Target, a DUF2917 domain-containing protein from Chitinimonas taiwanensis (possibly one domain of it): MQQSYRLSKESLLTLPTRAGSCIAVESGVIWFTAAGADIVLGRGHSYQLAQDEALLIQALADTHFSLRSEARTPNLPLRLANLFGRNKLLSH

Starting binder, a nanobody (VHH) of 125 residues: QVQLVESGGGSVQAGGSLRLSCAASGYLDDDYLVGWFRQAPGKEREGVAALLVGSGSTYYADSVKGRFTVSLDNAKNTVYLQMNSLKPEDTALYYCAAAKIGAVRIRSSRDYAYWGQGTQVTVSA

Predicted complex (target, then binder):
Amino acid sequence: MQQSYRLSKESLLTLPTRAGSCIAVESGVIWFTAAGADIVLGRGHSYQLAQDEALLIQALADTHFSLRSEARTPNLPLRLANLFGRNKLLSH
Amino acid sequence: QVQLVESGGGSVQAGGSLRLSCAASGYLDDDYLVGWFRQAPGKEREGVAALLVGSGSTYYADSVKGRFTVSLDNAKNTVYLQMNSLKPEDTALYYCAAAKIGAVRIRSSRDYAYWGQGTQVTVSA
Repeated sequence: MQQSYRLSKESLLTLPTRAGSCIAVESGVIWFTAAGADIVLGRGHSYQLAQDEALLIQALADTHFSLRSEARTPNLPLRLANLFGRNKLLSH
Repeated sequence: QVQLVESGGGSVQAGGSLRLSCAASGYLDDDYLVGWFRQAPGKEREGVAALLVGSGSTYYADSVKGRFTVSLDNAKNTVYLQMNSLKPEDTALYYCAAAKIGAVRIRSSRDYAYWGQGTQVTVSA
């Protein structure tokens, strides 16, 4: 699944994301924090996300970017007590 | 190729101020991120502030937010770090670094390609 976004300079967007998703910038520059790291991502570059999280994305210029998600994993909450013995109930 | 030269380090009492300069002797187009890093003895190098040349957007580590200000003088191709309300824990060797924007982790020194030699800041109690 791929979703495209347009942000004007200095706009903010909160974007729910899943581990393995890829943000790619077509034009402009964005700043976001992912897994505790502050990332500046510019035109023609992409960044693969390591965890499920809601990103707060700031456009540092007028920006077009896309979010490409892995195929949805149906029933992710129903993978209770899997190999690691942990129930992960994360927001989506 | 970009060469970076820091200046303005020195000794100051707690509560004092210093201004560091980072003069670039190469072309820094709008796609450069300029970062200030510091390293105290026995500690890992840490990013404290950064500025994106094209937009003027800035980043500050929580430990310096409100006390340090980064700015750019385009005419002199120089980035400044104004350090106010200095504390003994700010004592460190301060480095200027530059990265051409791609995917840059602002606080990760590995993502910066160009480095100055550093300038010492010492803050006495």

The site combines the target's strand residues Val29, Trp31, Asp38 to Gly42 and His45 to Tyr47 with its loop residues Lys9, Arg43 and Leu60. In the starting design, the binder's CDR3 loop makes backbone hydrogen bonds along the target's Asp38–Gly42 strand, while CDR2 lies against the target's Val29, Trp31, Asp38 and Leu60. Numbering is sequential along each chain and follows no antibody scheme.

All structures and binding changes here are computed predictions, unconfirmed by measurement. Each variant makes one substitution in the working design, the best so far, and is compared with it.

## Leu33→Tyr

The binder's Leu33, in CDR1, only grazes the target's Val40. Replacing it with tyrosine is predicted to be deleterious, and the variant has no reliable modelled pose. The larger ring may not fit here, but without a pose that remains conjecture.

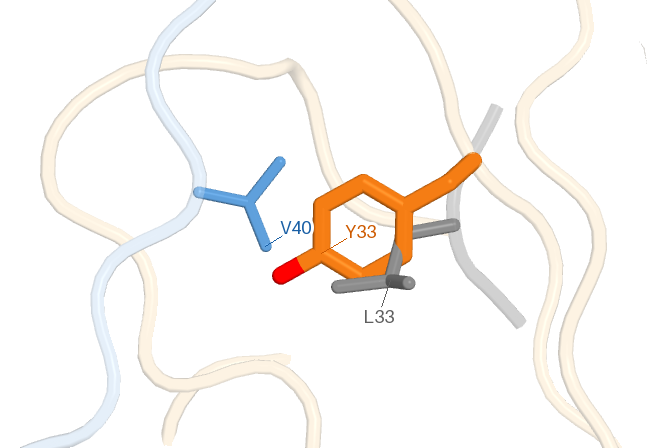
Leu33→Tyr near the target's Val40, with the old side chain in gray, the new one in orange and target residues in blue. Only one of the repeated predictions is pictured each time, with dashes for its possible hydrogen bonds; a bond that most other predictions lack is treated as absent in the text.

## Val104→Ala

In the binder's CDR3, Val104 forms a backbone hydrogen bond with the target's Val40. Alanine comes out behind in the prediction, and the binder cannot be placed with confidence. Since alanine offers the same backbone groups, valine's side chain probably helps to shape the loop.

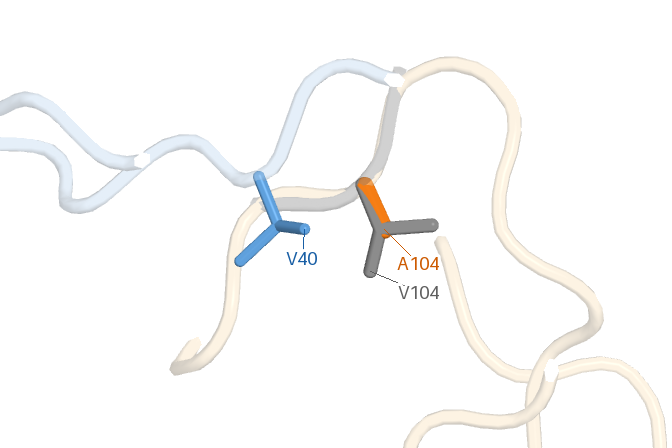
Val104→Ala beside the target's Val40.

## Arg107→Asn

Arg107 of CDR3 makes only slight contact with the target's Asp38. The change to asparagine is predicted to be neutral, and the new residue touches Asp38 just as lightly. The positive charge apparently contributes little in this pose. The working design keeps arginine.

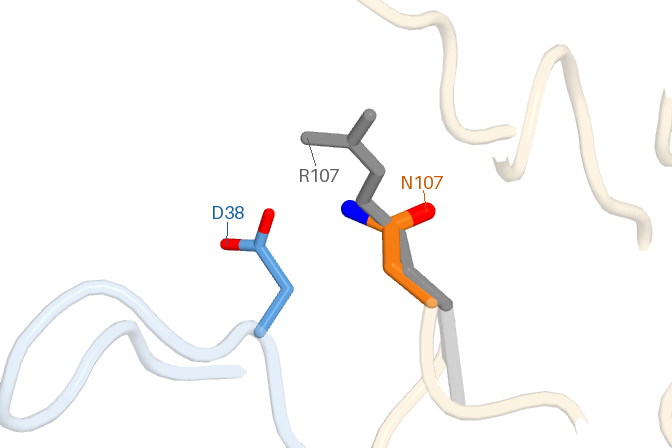
Arg107→Asn beside the target's Asp38.

## Ser57→Asp

The binder's Ser57, in CDR2, rests against the target's Leu60. Aspartate is predicted to be harmless, though it offers no gain and is not kept. The contact with Leu60 persists, perhaps because the carboxylate can stay exposed to water.

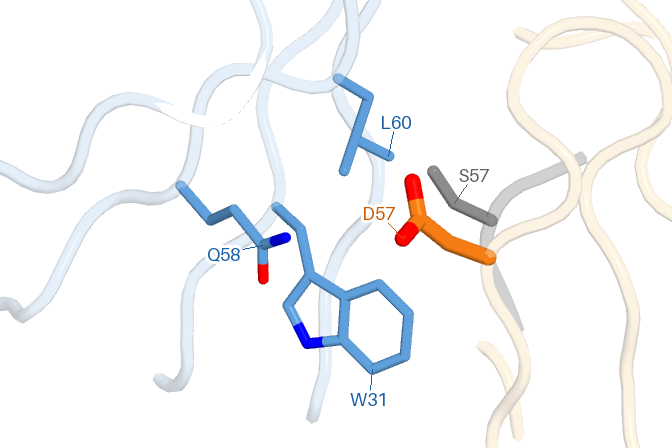
Ser57→Asp with the target's Trp31, Gln58 and Leu60.

## Ser55→Asp

Ser55, also in CDR2, lies against the same target leucine. With aspartate here, predicted affinity is lower and no dependable pose emerges. One possibility is that this position holds the charge too close to a nonpolar surface, where shedding water is costly.

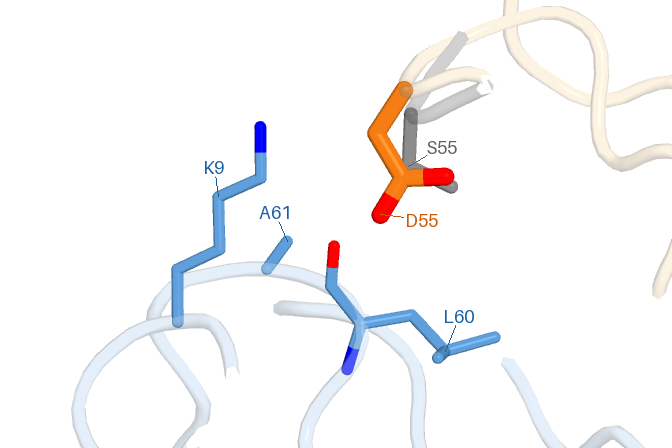
Ser55→Asp, with the variant laid onto the earlier design's pose, near the target's Lys9, Leu60 and Ala61.

## Val104→Tyr

Tyrosine now replaces the binder's Val104, the backbone partner of the target's Val40. The variant ranks worse, and its placement on the target is uncertain. Together with the alanine result, this suggests a position sensitive to side-chain size in both directions.

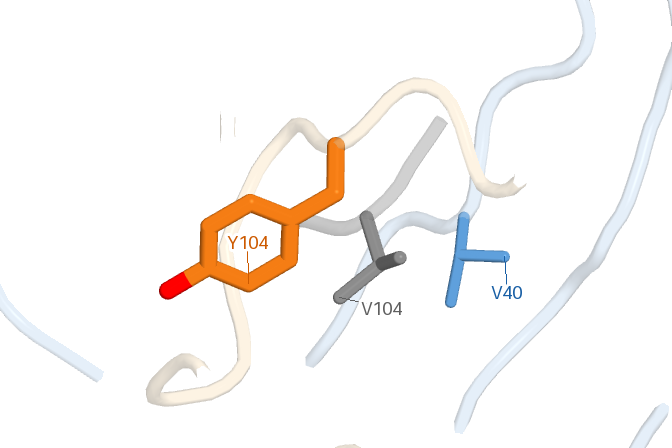
Val104→Tyr beside the target's Val40.

## Tyr59→Phe

Tyr59 of CDR2 sits against the target's Trp31 and Asp38. Phenylalanine, which lacks only the hydroxyl, is predicted to be strongly beneficial, and this variant becomes the working design.

The ring keeps its contact with Trp31 but no longer leans on Asp38. Elsewhere, the binder's Asp31 gains a salt bridge with the target's Arg43, and the binder's Ile106 loses its packing with the target's tryptophan. A purely nonpolar ring may suit this patch better, and removing the hydroxyl may let the whole binder settle differently.

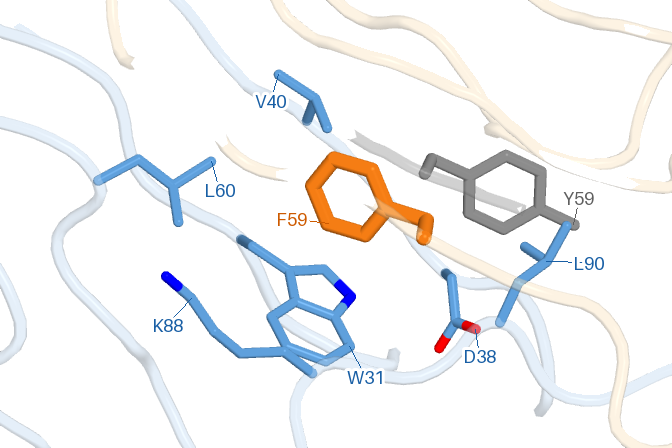
Tyr59→Phe with the target's Trp31, Asp38, Val40, Leu60, Lys88 and Leu90.

## Val104→Ser

In the new working design, Val104 still pairs with the backbone of the target's Val40. Serine is predicted to be harmful. The hydrogen bond survives, but the binder's Asp31 loses its salt bridge to the target's Arg43, and the binder's Arg105 comes away from the target's Ala37. A small polar residue may support the loop less well, with effects at a distance.

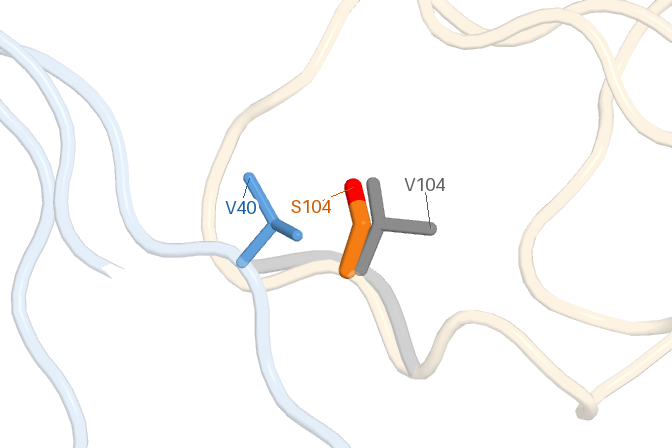
Val104→Ser beside the target's Val40.

## Arg105→Tyr

The binder's Arg105, in CDR3, currently lies against the target's Ala37. Tyrosine falls far behind in the prediction and yields no trustworthy pose. A broad, rigid ring may be hard to accommodate where a flexible chain can bend aside.

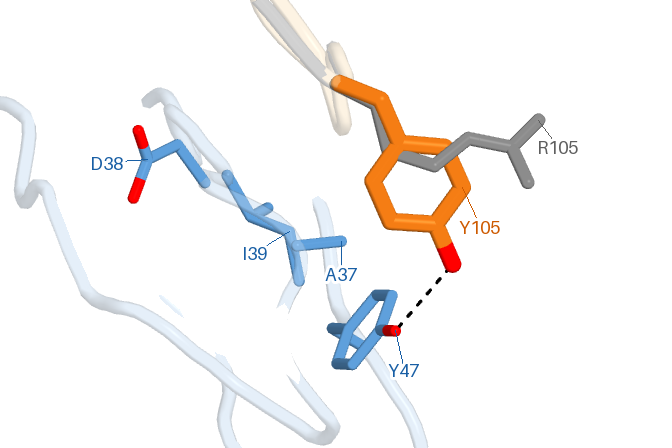
Arg105→Tyr with the target's Ala37, Asp38, Ile39 and Tyr47.

## Ala103→Leu

Ala103 of CDR3 brushes the target's Val40, Leu41, His45, Ser46 and Tyr47. With leucine, predicted affinity is higher, and the substitution joins Phe59 in the working design.

The longer side chain nestles against the target's Leu41 and Tyr47, while the binder's Arg105 gives up its contact with the target's Ala37. Leucine probably covers a hydrophobic patch that alanine's methyl group is too short to fill.

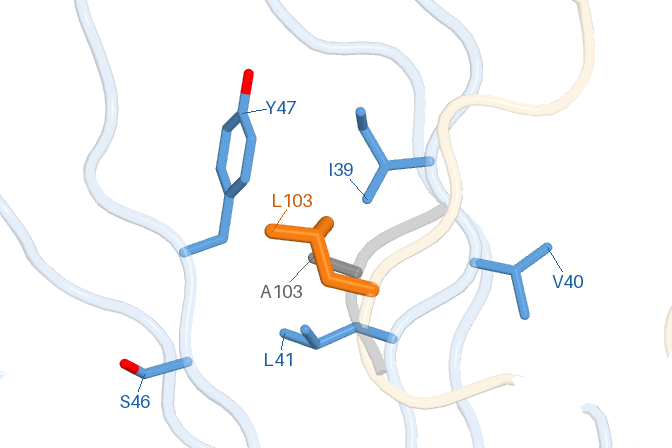
Ala103→Leu with the target's Ile39, Val40, Leu41, Ser46 and Tyr47.

## Ile106→Tyr

The binder's Ile106, in CDR3, makes a backbone hydrogen bond with the target's Asp38 and fits against both Asp38 and Val40. Tyrosine is predicted to be severely deleterious, leaving the binding mode unresolved. The space beside the strand likely suits a compact aliphatic group, and a large ring could force the backbones apart.

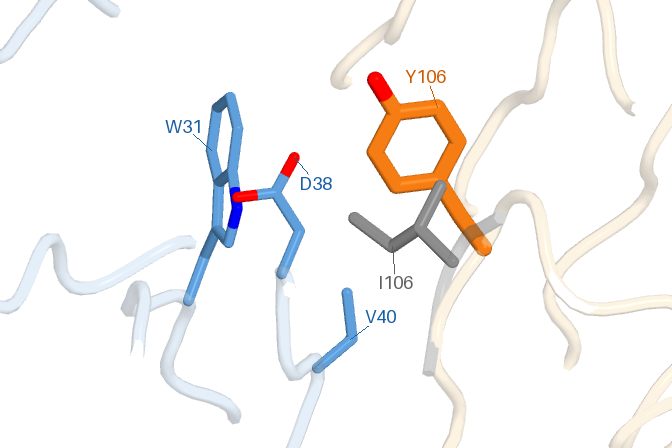
Ile106→Tyr with the target's Trp31, Asp38 and Val40.

## Gly102→Ser

Gly102 of CDR3 is hydrogen-bonded, backbone to backbone, to the target's Gly42. The serine variant ranks far worse.

That bond remains, and serine adds a contact with the target's His45. However, the binder's Ile101 loses its packing on the target's Val29, and the binder's Arg107 loses the salt bridge it makes with the target's Asp38 in the working design. Glycine may allow a close approach or a backbone conformation that serine cannot, so the rest of the loop shifts.

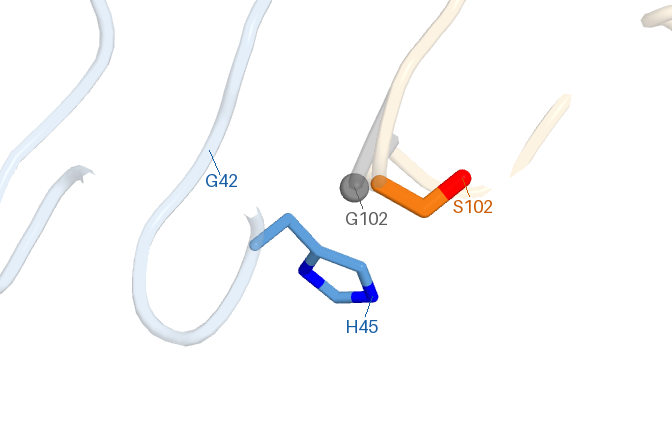
Gly102→Ser with the target's Gly42 and His45.

## Asp31→Tyr

The binder's Asp31, in CDR1, forms the salt bridge with the target's Arg43. Tyrosine is predicted to be neutral and is not adopted. In place of the bridge, the ring meets the target's Val29, which the binder's Ile101 ceases to pack against. The gains and losses may roughly cancel, and the bridge appears dispensable.

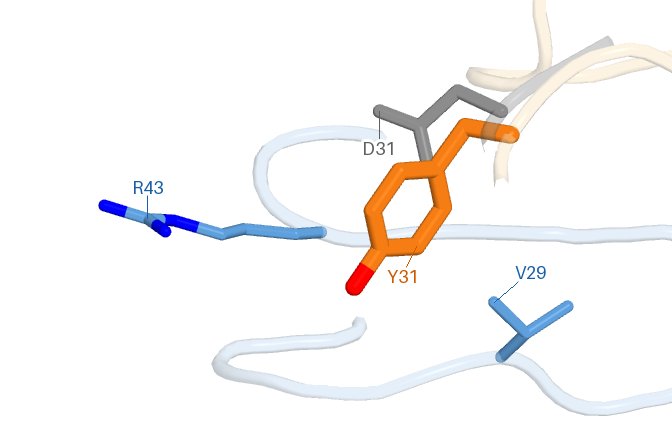
Asp31→Tyr with the target's Val29 and Arg43.

## Val104→Ile

Isoleucine adds one carbon to the binder's Val104, whose backbone bonds to the target's Val40. Predicted affinity is lower. The hydrogen bond is intact, and the contacts do not explain the loss. Isoleucine shares valine's branching and hydrophobicity, so the position seems to need valine's particular size as well.

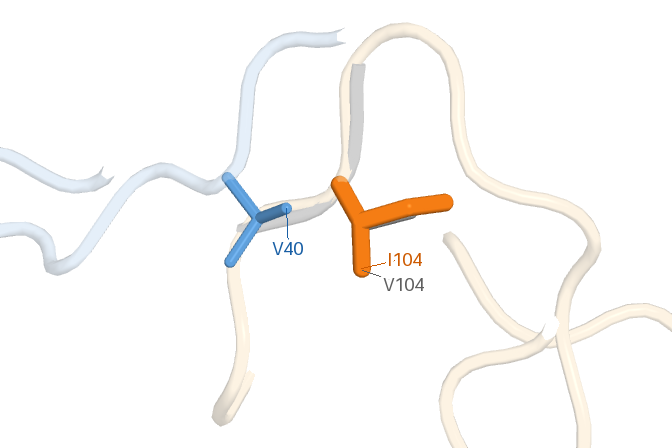
Val104→Ile beside the target's Val40.

## Phe59→Met

The binder's Phe59 lies against the target's Trp31. Methionine is predicted to be harmful, and phenylalanine stays.

Methionine still reaches the tryptophan. The binder's Leu103 and Ile106 gain contacts with the target's Ile39 and Trp31, respectively, while the binder's Ser55 loses its packing on the target's Leu60. A flat, rigid ring may seat CDR2 better than a flexible chain does, even though both are nonpolar.

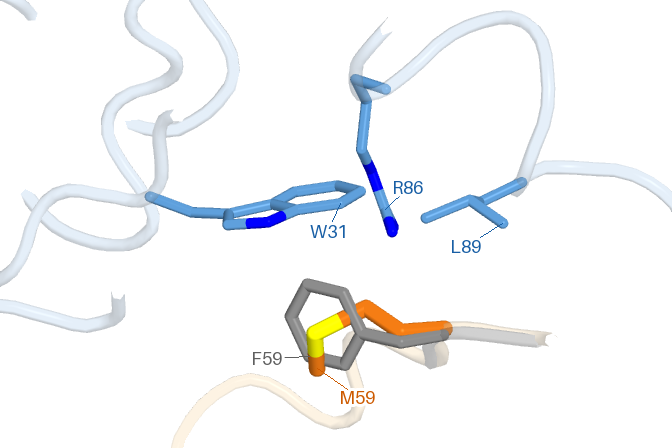
Phe59→Met, with the old binder laid onto the new pose, near the target's Trp31, Arg86 and Leu89.

## Arg107→Trp

In the working design, the binder's Arg107 forms a salt bridge with the target's Asp38. Tryptophan comes out ahead in the prediction and is carried forward alongside Phe59 and Leu103.

The new residue both hydrogen-bonds to Asp38 and lies against it. Exposed salt bridges often yield little because water competes for the charges, whereas an indole can donate a hydrogen bond while covering surface. That added coverage may be what the small asparagine, neutral in the starting design, cannot supply.

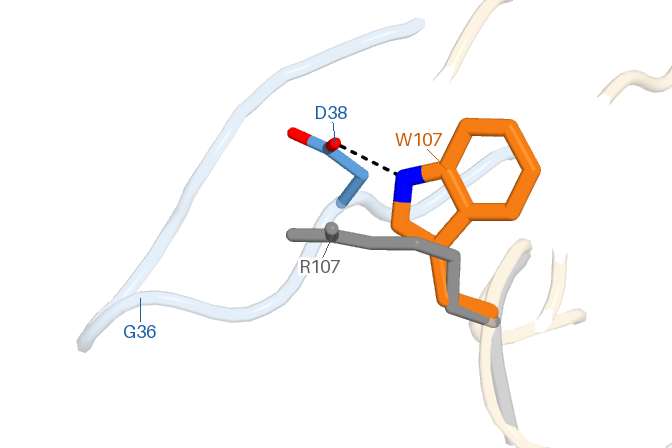
Arg107→Trp with the target's Gly36 and Asp38.

## Arg105→Ser

The binder's Arg105 now only skims the target's Asp38 and Ile39. With serine, predicted affinity is essentially unchanged, and the working design retains arginine. Serine makes glancing contact with the target's Ala37, Asp38 and Ile39. The charge thus seems unnecessary, which points to ring bulk as the likelier cause of tyrosine's earlier result.

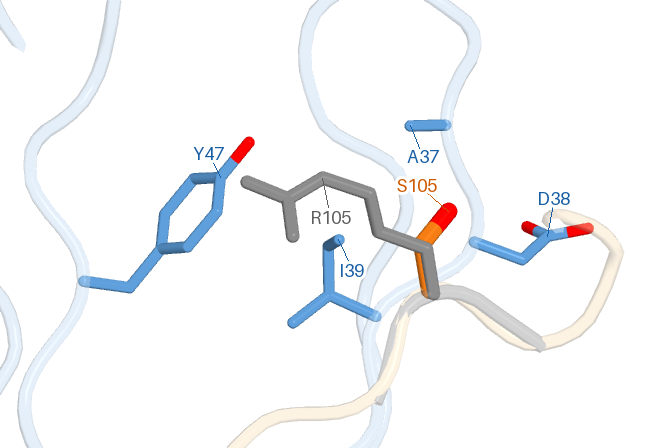
Arg105→Ser with the target's Ala37, Asp38, Ile39 and Tyr47.

## The resulting design

The best design overall carries Tyr59→Phe/Ala103→Leu/Arg107→Trp. It ranks far better than the start in the prediction, and its interface is modelled with confidence.

Final binder: QVQLVESGGGSVQAGGSLRLSCAASGYLDDDYLVGWFRQAPGKEREGVAALLVGSGSTFYADSVKGRFTVSLDNAKNTVYLQMNSLKPEDTALYYCAAAKIGLVRIWSSRDYAYWGQGTQVTVSA

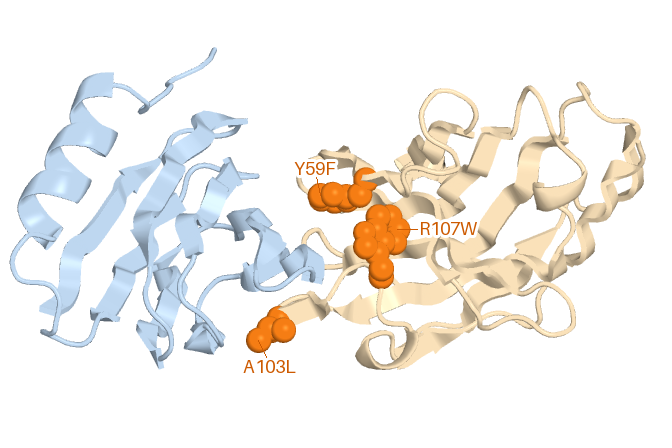
The whole final complex, with the target in pale blue, the binder in pale orange and the side chains that differ from the start as orange spheres.

## What the target asks of a binder

The predictions favor a CDR3 that follows the target's strand closely, with the binder's Gly102, Val104 and Ile106 bonding to the backbones of the target's Gly42, Val40 and Asp38. These positions appear to need precise shapes: glycine at 102, valine at 104 and a compact aliphatic side chain at 106. Keeping a backbone bond does not by itself preserve predicted affinity.

Around this pairing, the favored side chains are leucine at binder position 103 against the target's Leu41 and Tyr47, phenylalanine at 59 against the target's Trp31, and tryptophan at 107 against the target's Asp38. The binder's Ile101 and Leu52, neither of them varied, cover the target's Val29 and also reach its Val40 and Leu60, respectively. The binder's Ser55 lies on Leu60 too and makes a hydrogen bond involving backbone with the target's Lys9.

Charge appears less important than fit, since the binder tolerates tyrosine at 31, aspartate at 57 and serine at 105. The predictions argue against tyrosine at binder positions 33, 59, 105 and 106, methionine at 59, aspartate at 55, even the small serine at 102, and every replacement tried for Val104.